The target is a haloacid dehalogenase from Actinomycetes.

Target sequence: MAITTVVFDVNETLSDLTPMGARFAALGAPEGLGPLWFAATLREGMAQATGGELTPFAELATATAAGLLRRHGVADPDAGARHVVDGFLELPVHDDVHGGVAALRSAGLRLVTLSNGAASVAERLLGDHGLREQFDAVLSVEDAGIWKPAPASYAYALQACGVDAAESVMVAVHPWDLHGAARAGMATAWLDRHGDTWPGYLTPPTFTVGALPELAGHLA

Starting minibinder sequence: SEEELKEFEEKLKEFFKEFEELNEEYAKELGEKLDITEEDFYKELEEKSDKLPPNVILPLFFDKKLKANPKVDKKEYERVMQLIMKIFIK

All the structures here are computed models, and the binding outcomes are predictions drawn from them, not measurements.

Should we expect the binder mutation Lys28→Glu to boost binding?

Result: Yes, a large boost is predicted. Position 28 sits in helix 1, where neither lysine nor glutamate makes steady contact with the target. Reversing the charge may help the binder's own fold or its overall electrostatics, but the contacts don't explain the gain. This mutant becomes the reference, the design we build on and compare against.

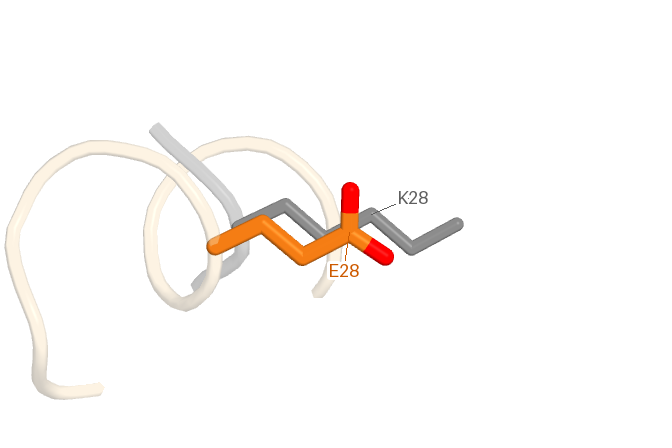
Lys28→Glu, with the old side chain gray and the new one orange; target residues are blue in close-ups, but none is near enough to appear here. In every panel, a dashed line is a polar contact in that particular model; only those that persist from model to model count as bonds in the text.

Would a mutant with Asp63→Lys and Glu78→Asp bind more weakly than the reference, or more strongly?

Result: Much more weakly, the model predicts. In the reference, Asp63 in helix 3 rests against the target's Pro213, and Glu78 in helix 4 against its His98. With one charge reversed and the other side chain shortened, the binder can't be placed reliably on the target. Either mutation could be responsible, and neither is kept.

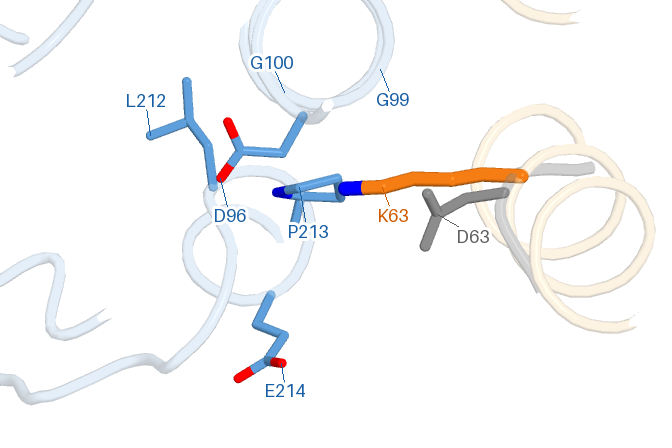
Asp63→Lys, overlaid on the reference pose, near target residues including Asp96, Pro213 and Glu214.

Is binding preserved, improved or reduced following Lys74→Ile?

Result: Predicted binding is sharply reduced. Lys74, in helix 4, forms a salt bridge with the target's Asp95 and a hydrogen bond to the backbone of its Val93. Isoleucine still touches Asp95 but can make neither polar link. A new hydrogen bond from the binder's Asn55 backbone to the target's Ser106 apparently can't offset the loss, and Lys74 stays.

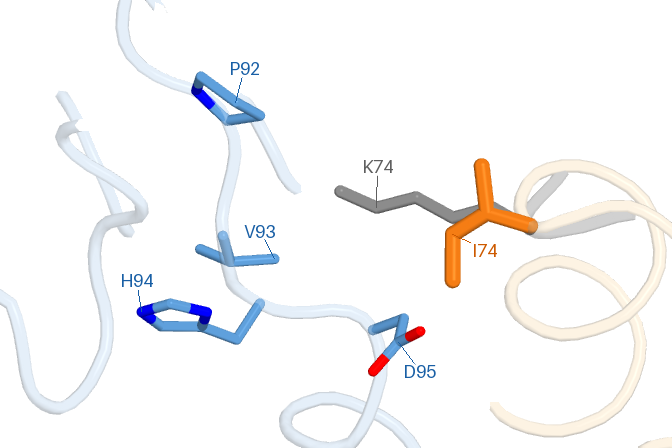
Lys74→Ile beside the target's Pro92, Val93, His94 and Asp95.

Can we expect Lys67→Ala to strengthen binding?

Result: No, expect a steep decline. Lys67 in helix 3 only grazes the target's Asp96, Ala211 and Pro213, yet with alanine there the model finds no convincing binding position. Those light contacts hardly explain it, though a positive charge may be useful near the target's aspartates. The reference stands.

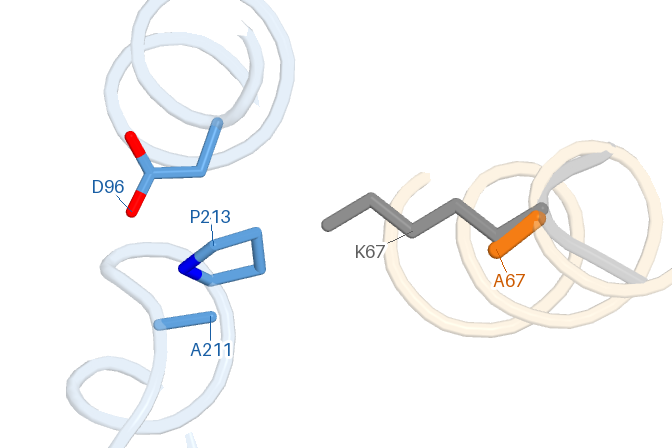
Lys67→Ala with the target's Asp96, Ala211 and Pro213.

Would the Pro53→Arg mutant be a weaker binder than the reference, or a stronger one?

Result: Probably neither; the two are predicted to be roughly equal. Pro53, in a binder loop, brushes the target's Ala220. The longer arginine instead donates a hydrogen bond to the backbone of the target's Ala107. The cost of pinning down a flexible side chain may cancel that benefit. Proline is retained.

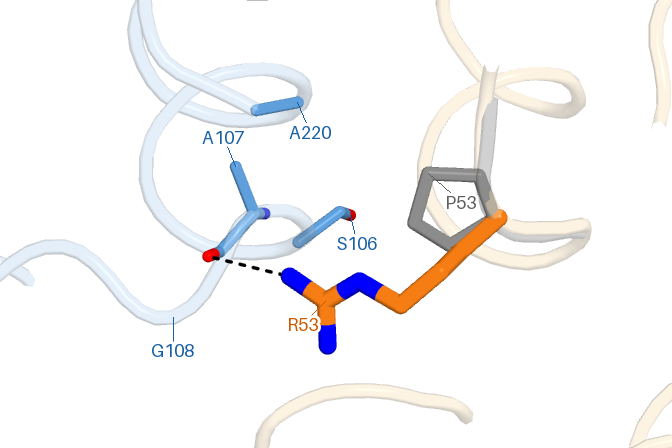
Pro53→Arg near the target's Ser106, Ala107, Gly108 and Ala220.

Does Met81→Thr preserve, improve or reduce binding?

Result: It greatly reduces modelled binding. From helix 4, Met81 lies across the target's His98, Gly99 and Ala102, while the shorter threonine no longer reaches Ala102. Elsewhere in the binder, Pro59 loses the target's Ala102 and Met85 loses its Val101. Methionine's long nonpolar side chain seems to support the packing around it, and it stays.

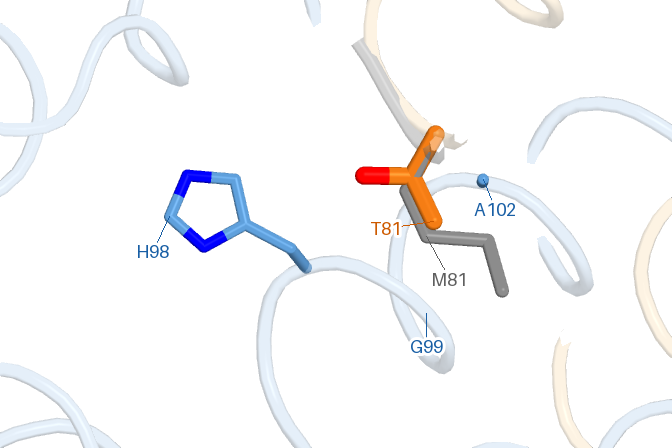
Met81→Thr facing the target's His98, Gly99 and Ala102.

Should Asn55→Glu together with Gln82→Lys boost binding?

Result: No, expect essentially no change. Asn55 in helix 3 hydrogen-bonds to the backbone of the target's Ser106, whereas Glu55 bonds to that residue through its own backbone. In helix 4, Lys82 keeps glutamine's contact with the target's His98 but loses its hydrogen bonds to the backbone of His129 and Gly130. Those bonds look dispensable, although one mutation could mask the other. Neither is carried forward.

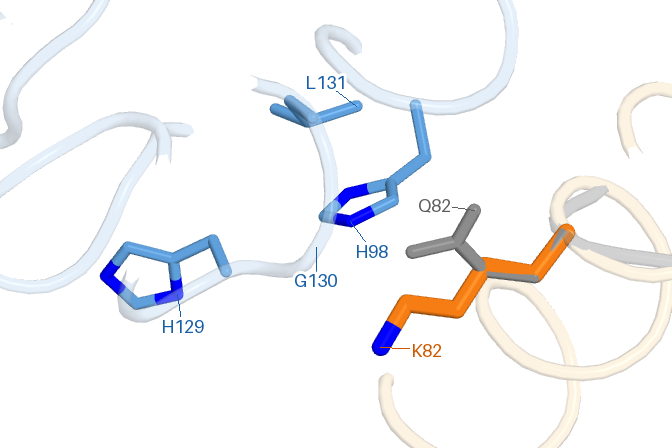
Gln82→Lys with the target's His98, His129, Gly130 and Leu131.

Would Lys74→Asn make binding weaker than in the reference, or stronger?

Result: Probably neither, as computed binding is about equal. Like isoleucine, asparagine touches the target's Asp95 but gives up the salt bridge and the bond to Val93. This time, however, the binder's Lys67 steps in, forming a salt bridge with Asp95 and a hydrogen bond to its backbone. That suggests Asp95 needs a positive partner, which more than one position can supply. The reference keeps Lys74.

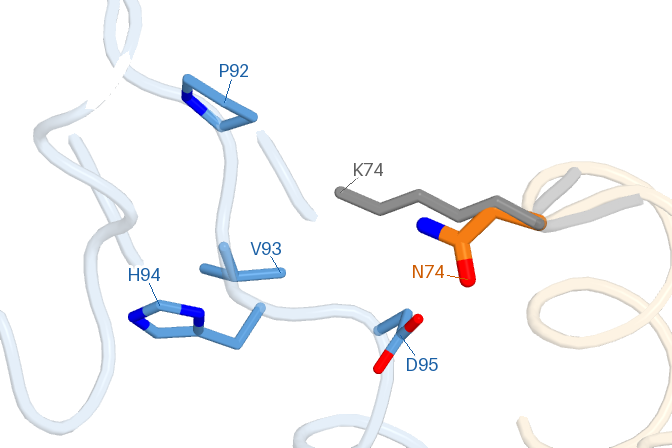
Lys74→Asn beside the target loop running from Pro92 to Asp95.

Is binding preserved, improved or reduced after Gln82→Arg?

Result: Preserved, according to the prediction. Arginine behaves as lysine does here, leaning on the target's His98 without bonding to the backbone of His129 or Gly130. With no second mutation involved, this is cleaner evidence that those hydrogen bonds aren't essential. The reference is unchanged.

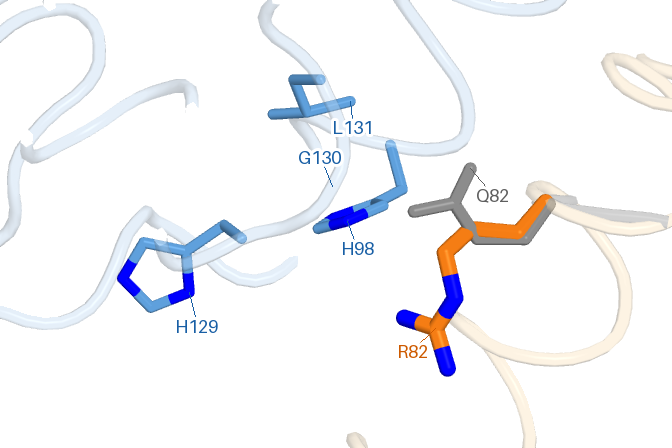
Gln82→Arg with the target's His98, His129, Gly130 and Leu131.

Should we expect tighter binding from Leu52→Phe?

Result: No, a large decline is predicted. Leu52, in a binder loop, lightly touches the target's Gly217 and Ala220, while phenylalanine settles against Gly217 alone. The rigid ring may sit awkwardly in this loop, but the contacts offer no clear reason for so large a drop. Leucine stays.

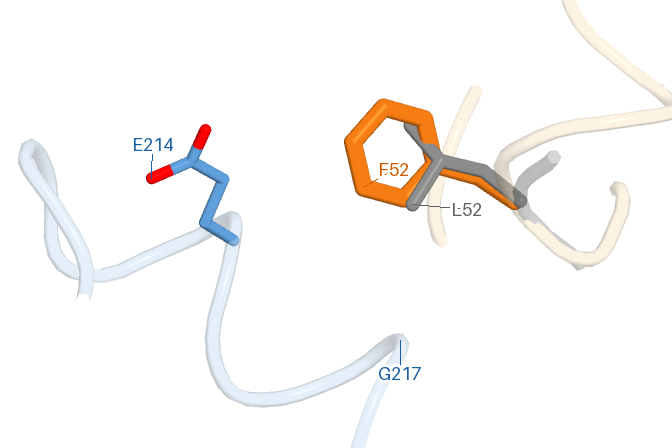
Leu52→Phe near the target's Glu214 and Gly217, with the reference binder overlaid on the mutant's pose.

Would the Lys71→Leu mutant hold the target more loosely than the reference, or more tightly?

Result: Far more loosely, by the model's estimate. Neither side chain at this binder loop position stays in contact with the target, so the interface gives no explanation. Trading a charged residue for a greasy one might disturb the loop itself. The mutation is dropped.

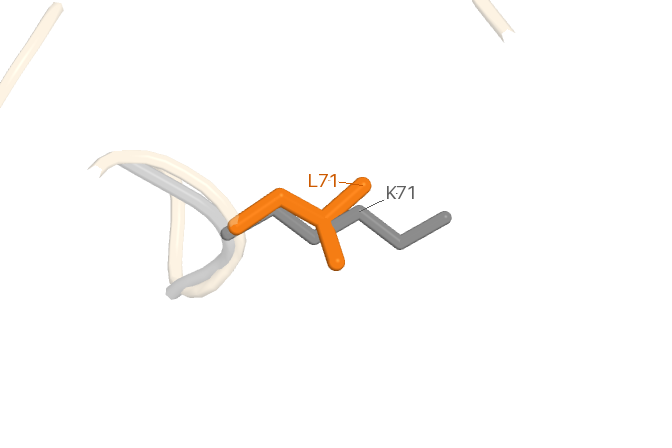
Lys71→Leu, with the reference binder overlaid on the mutant's pose and no target residue close enough to draw.

With Leu60→Tyr and Ile89→Tyr together, is binding preserved, improved or reduced?

Result: Heavily reduced, in the prediction. Leu60 in helix 3 normally meets the target's Pro213, and Ile89 in helix 4 meets its Arg105 and Ser106. The mutant has no dependable docking position. Tyrosine may be too bulky or too polar at one or both spots, but we can't tell which. Both original residues remain.

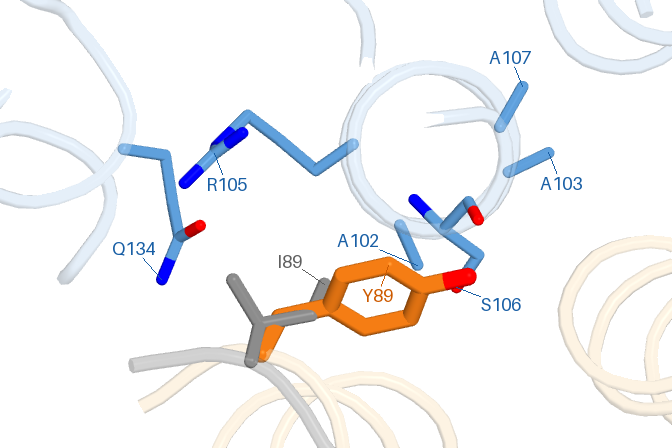
Ile89→Tyr, overlaid on the reference pose, with target residues including Arg105, Ser106 and Gln134.

Are Asn55→Ser and Val56→Asn likely to boost binding?

Result: No, expect a marked decline. In the reference, Asn55 bonds to the backbone of the target's Ser106, and its helix 3 neighbor Val56 nestles against the target's Ala107 and Ala220. Where the mutant sits is uncertain. A polar asparagine between two alanines is a plausible culprit, though the shorter serine could also contribute. Neither mutation is adopted.

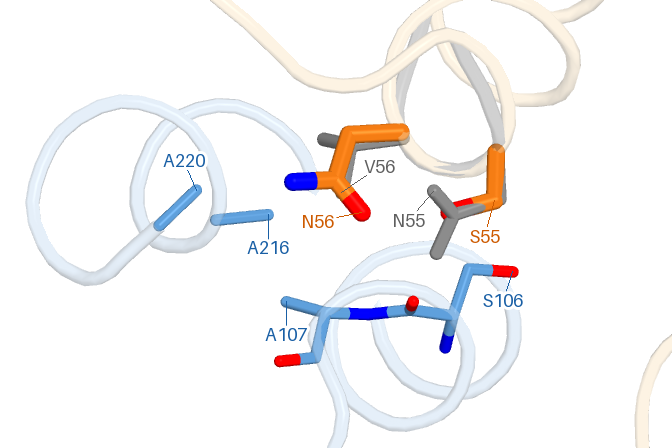
Asn55→Ser and Val56→Asn, overlaid on the reference pose, with the target's Ser106, Ala107, Ala216 and Ala220.

Would a mutant with Pro59→Thr and Gln82→Leu bind more weakly than the reference, or more strongly?

Result: More strongly, the model predicts. Thr59 in helix 3 keeps proline's packing against the target's Ala102 and Ala103 and adds a hydrogen bond to its Ser106. Leu82 gives up glutamine's hydrogen bonds but lies against the target's His98 and Gly130.

Other binder residues adjust too. Met85 gains contact with the target's Leu131, and Asn55 and Val56 now press against its Ser106, while Asn55 loses its hydrogen bond there and Val56 leaves the target's Ala220. The added bond and nonpolar packing may both help, but neither mutation is tested alone. Together they enter the new reference.

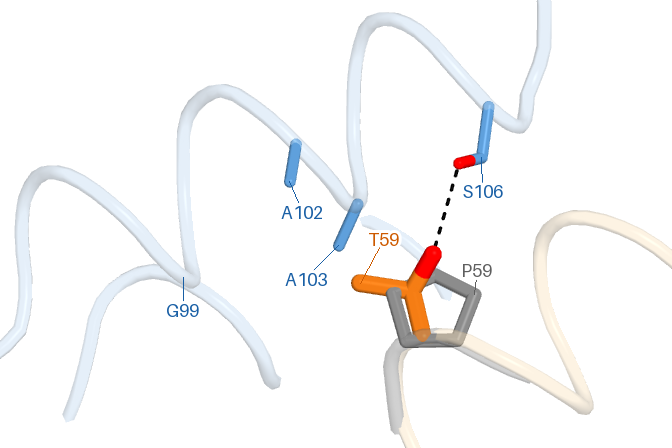
Pro59→Thr with the target's Gly99, Ala102, Ala103 and Ser106.

Is binding preserved, improved or reduced following Lys67→Trp and Met85→Trp?

Result: Computed binding is severely reduced. In the reference, Lys67 skims the target's Ala211 and Pro213, while Met85 in helix 4 fits among its Val101, Ala102, Leu131 and Gln134. With two tryptophans, no trustworthy complex emerges. Crowding at position 85 is plausible, but so is a cost from losing Lys67, as the alanine mutant suggests. Both mutations are discarded.

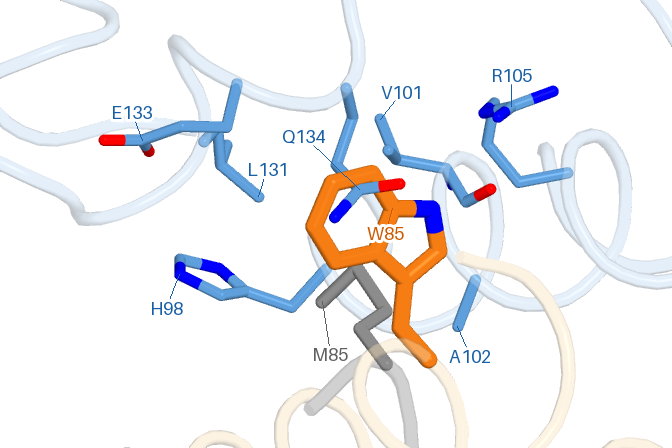
Met85→Trp, overlaid on the reference pose, among target residues including Val101, Ala102, Leu131 and Gln134.

The best design overall carries Lys28→Glu, Pro59→Thr and Gln82→Leu. It is predicted to bind far better than the starting design, and its interface is modelled with confidence.

Final sequence: SEEELKEFEEKLKEFFKEFEELNEEYAEELGEKLDITEEDFYKELEEKSDKLPPNVILTLFFDKKLKANPKVDKKEYERVMLLIMKIFIK

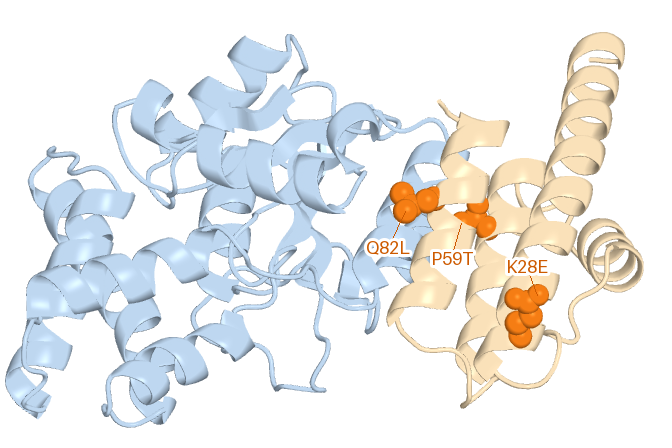
The final complex, with the target pale blue, the binder pale orange and the mutated side chains Glu28, Thr59 and Leu82 as orange spheres.

So what does this target want? The predictions favor a largely nonpolar face on binder helices 3 and 4. On helix 4, Met81 and Met85 lay long, flexible side chains over the target surface around Ala102. Tyr77 covers the target's Gly99, Glu78 and Leu82 meet its His98, and Ile89 meets its Arg105 and Ser106. Position 82 also tolerates long polar or positive side chains. On helix 3, Val56 sits against the target's Ser106 and Ala107, and Leu60 and Asp63 against its Pro213.

The favored polar features are a positive partner for the target's Asp95, normally Lys74 with Lys67 nearby, and, at least alongside Leu82, a small hydrogen-bonding threonine at position 59. Away from the interface, the models prefer Glu28 and Lys71 in the binder, for reasons the contacts don't reveal.

The predictions argue against shortening Met81, removing Lys67, leaving the target's Asp95 without a salt bridge, or putting phenylalanine at position 52. From paired mutations only, they also caution against large aromatics at binder positions 60, 85 and 89, a polar residue at 56, and lysine at 63 with aspartate at 78.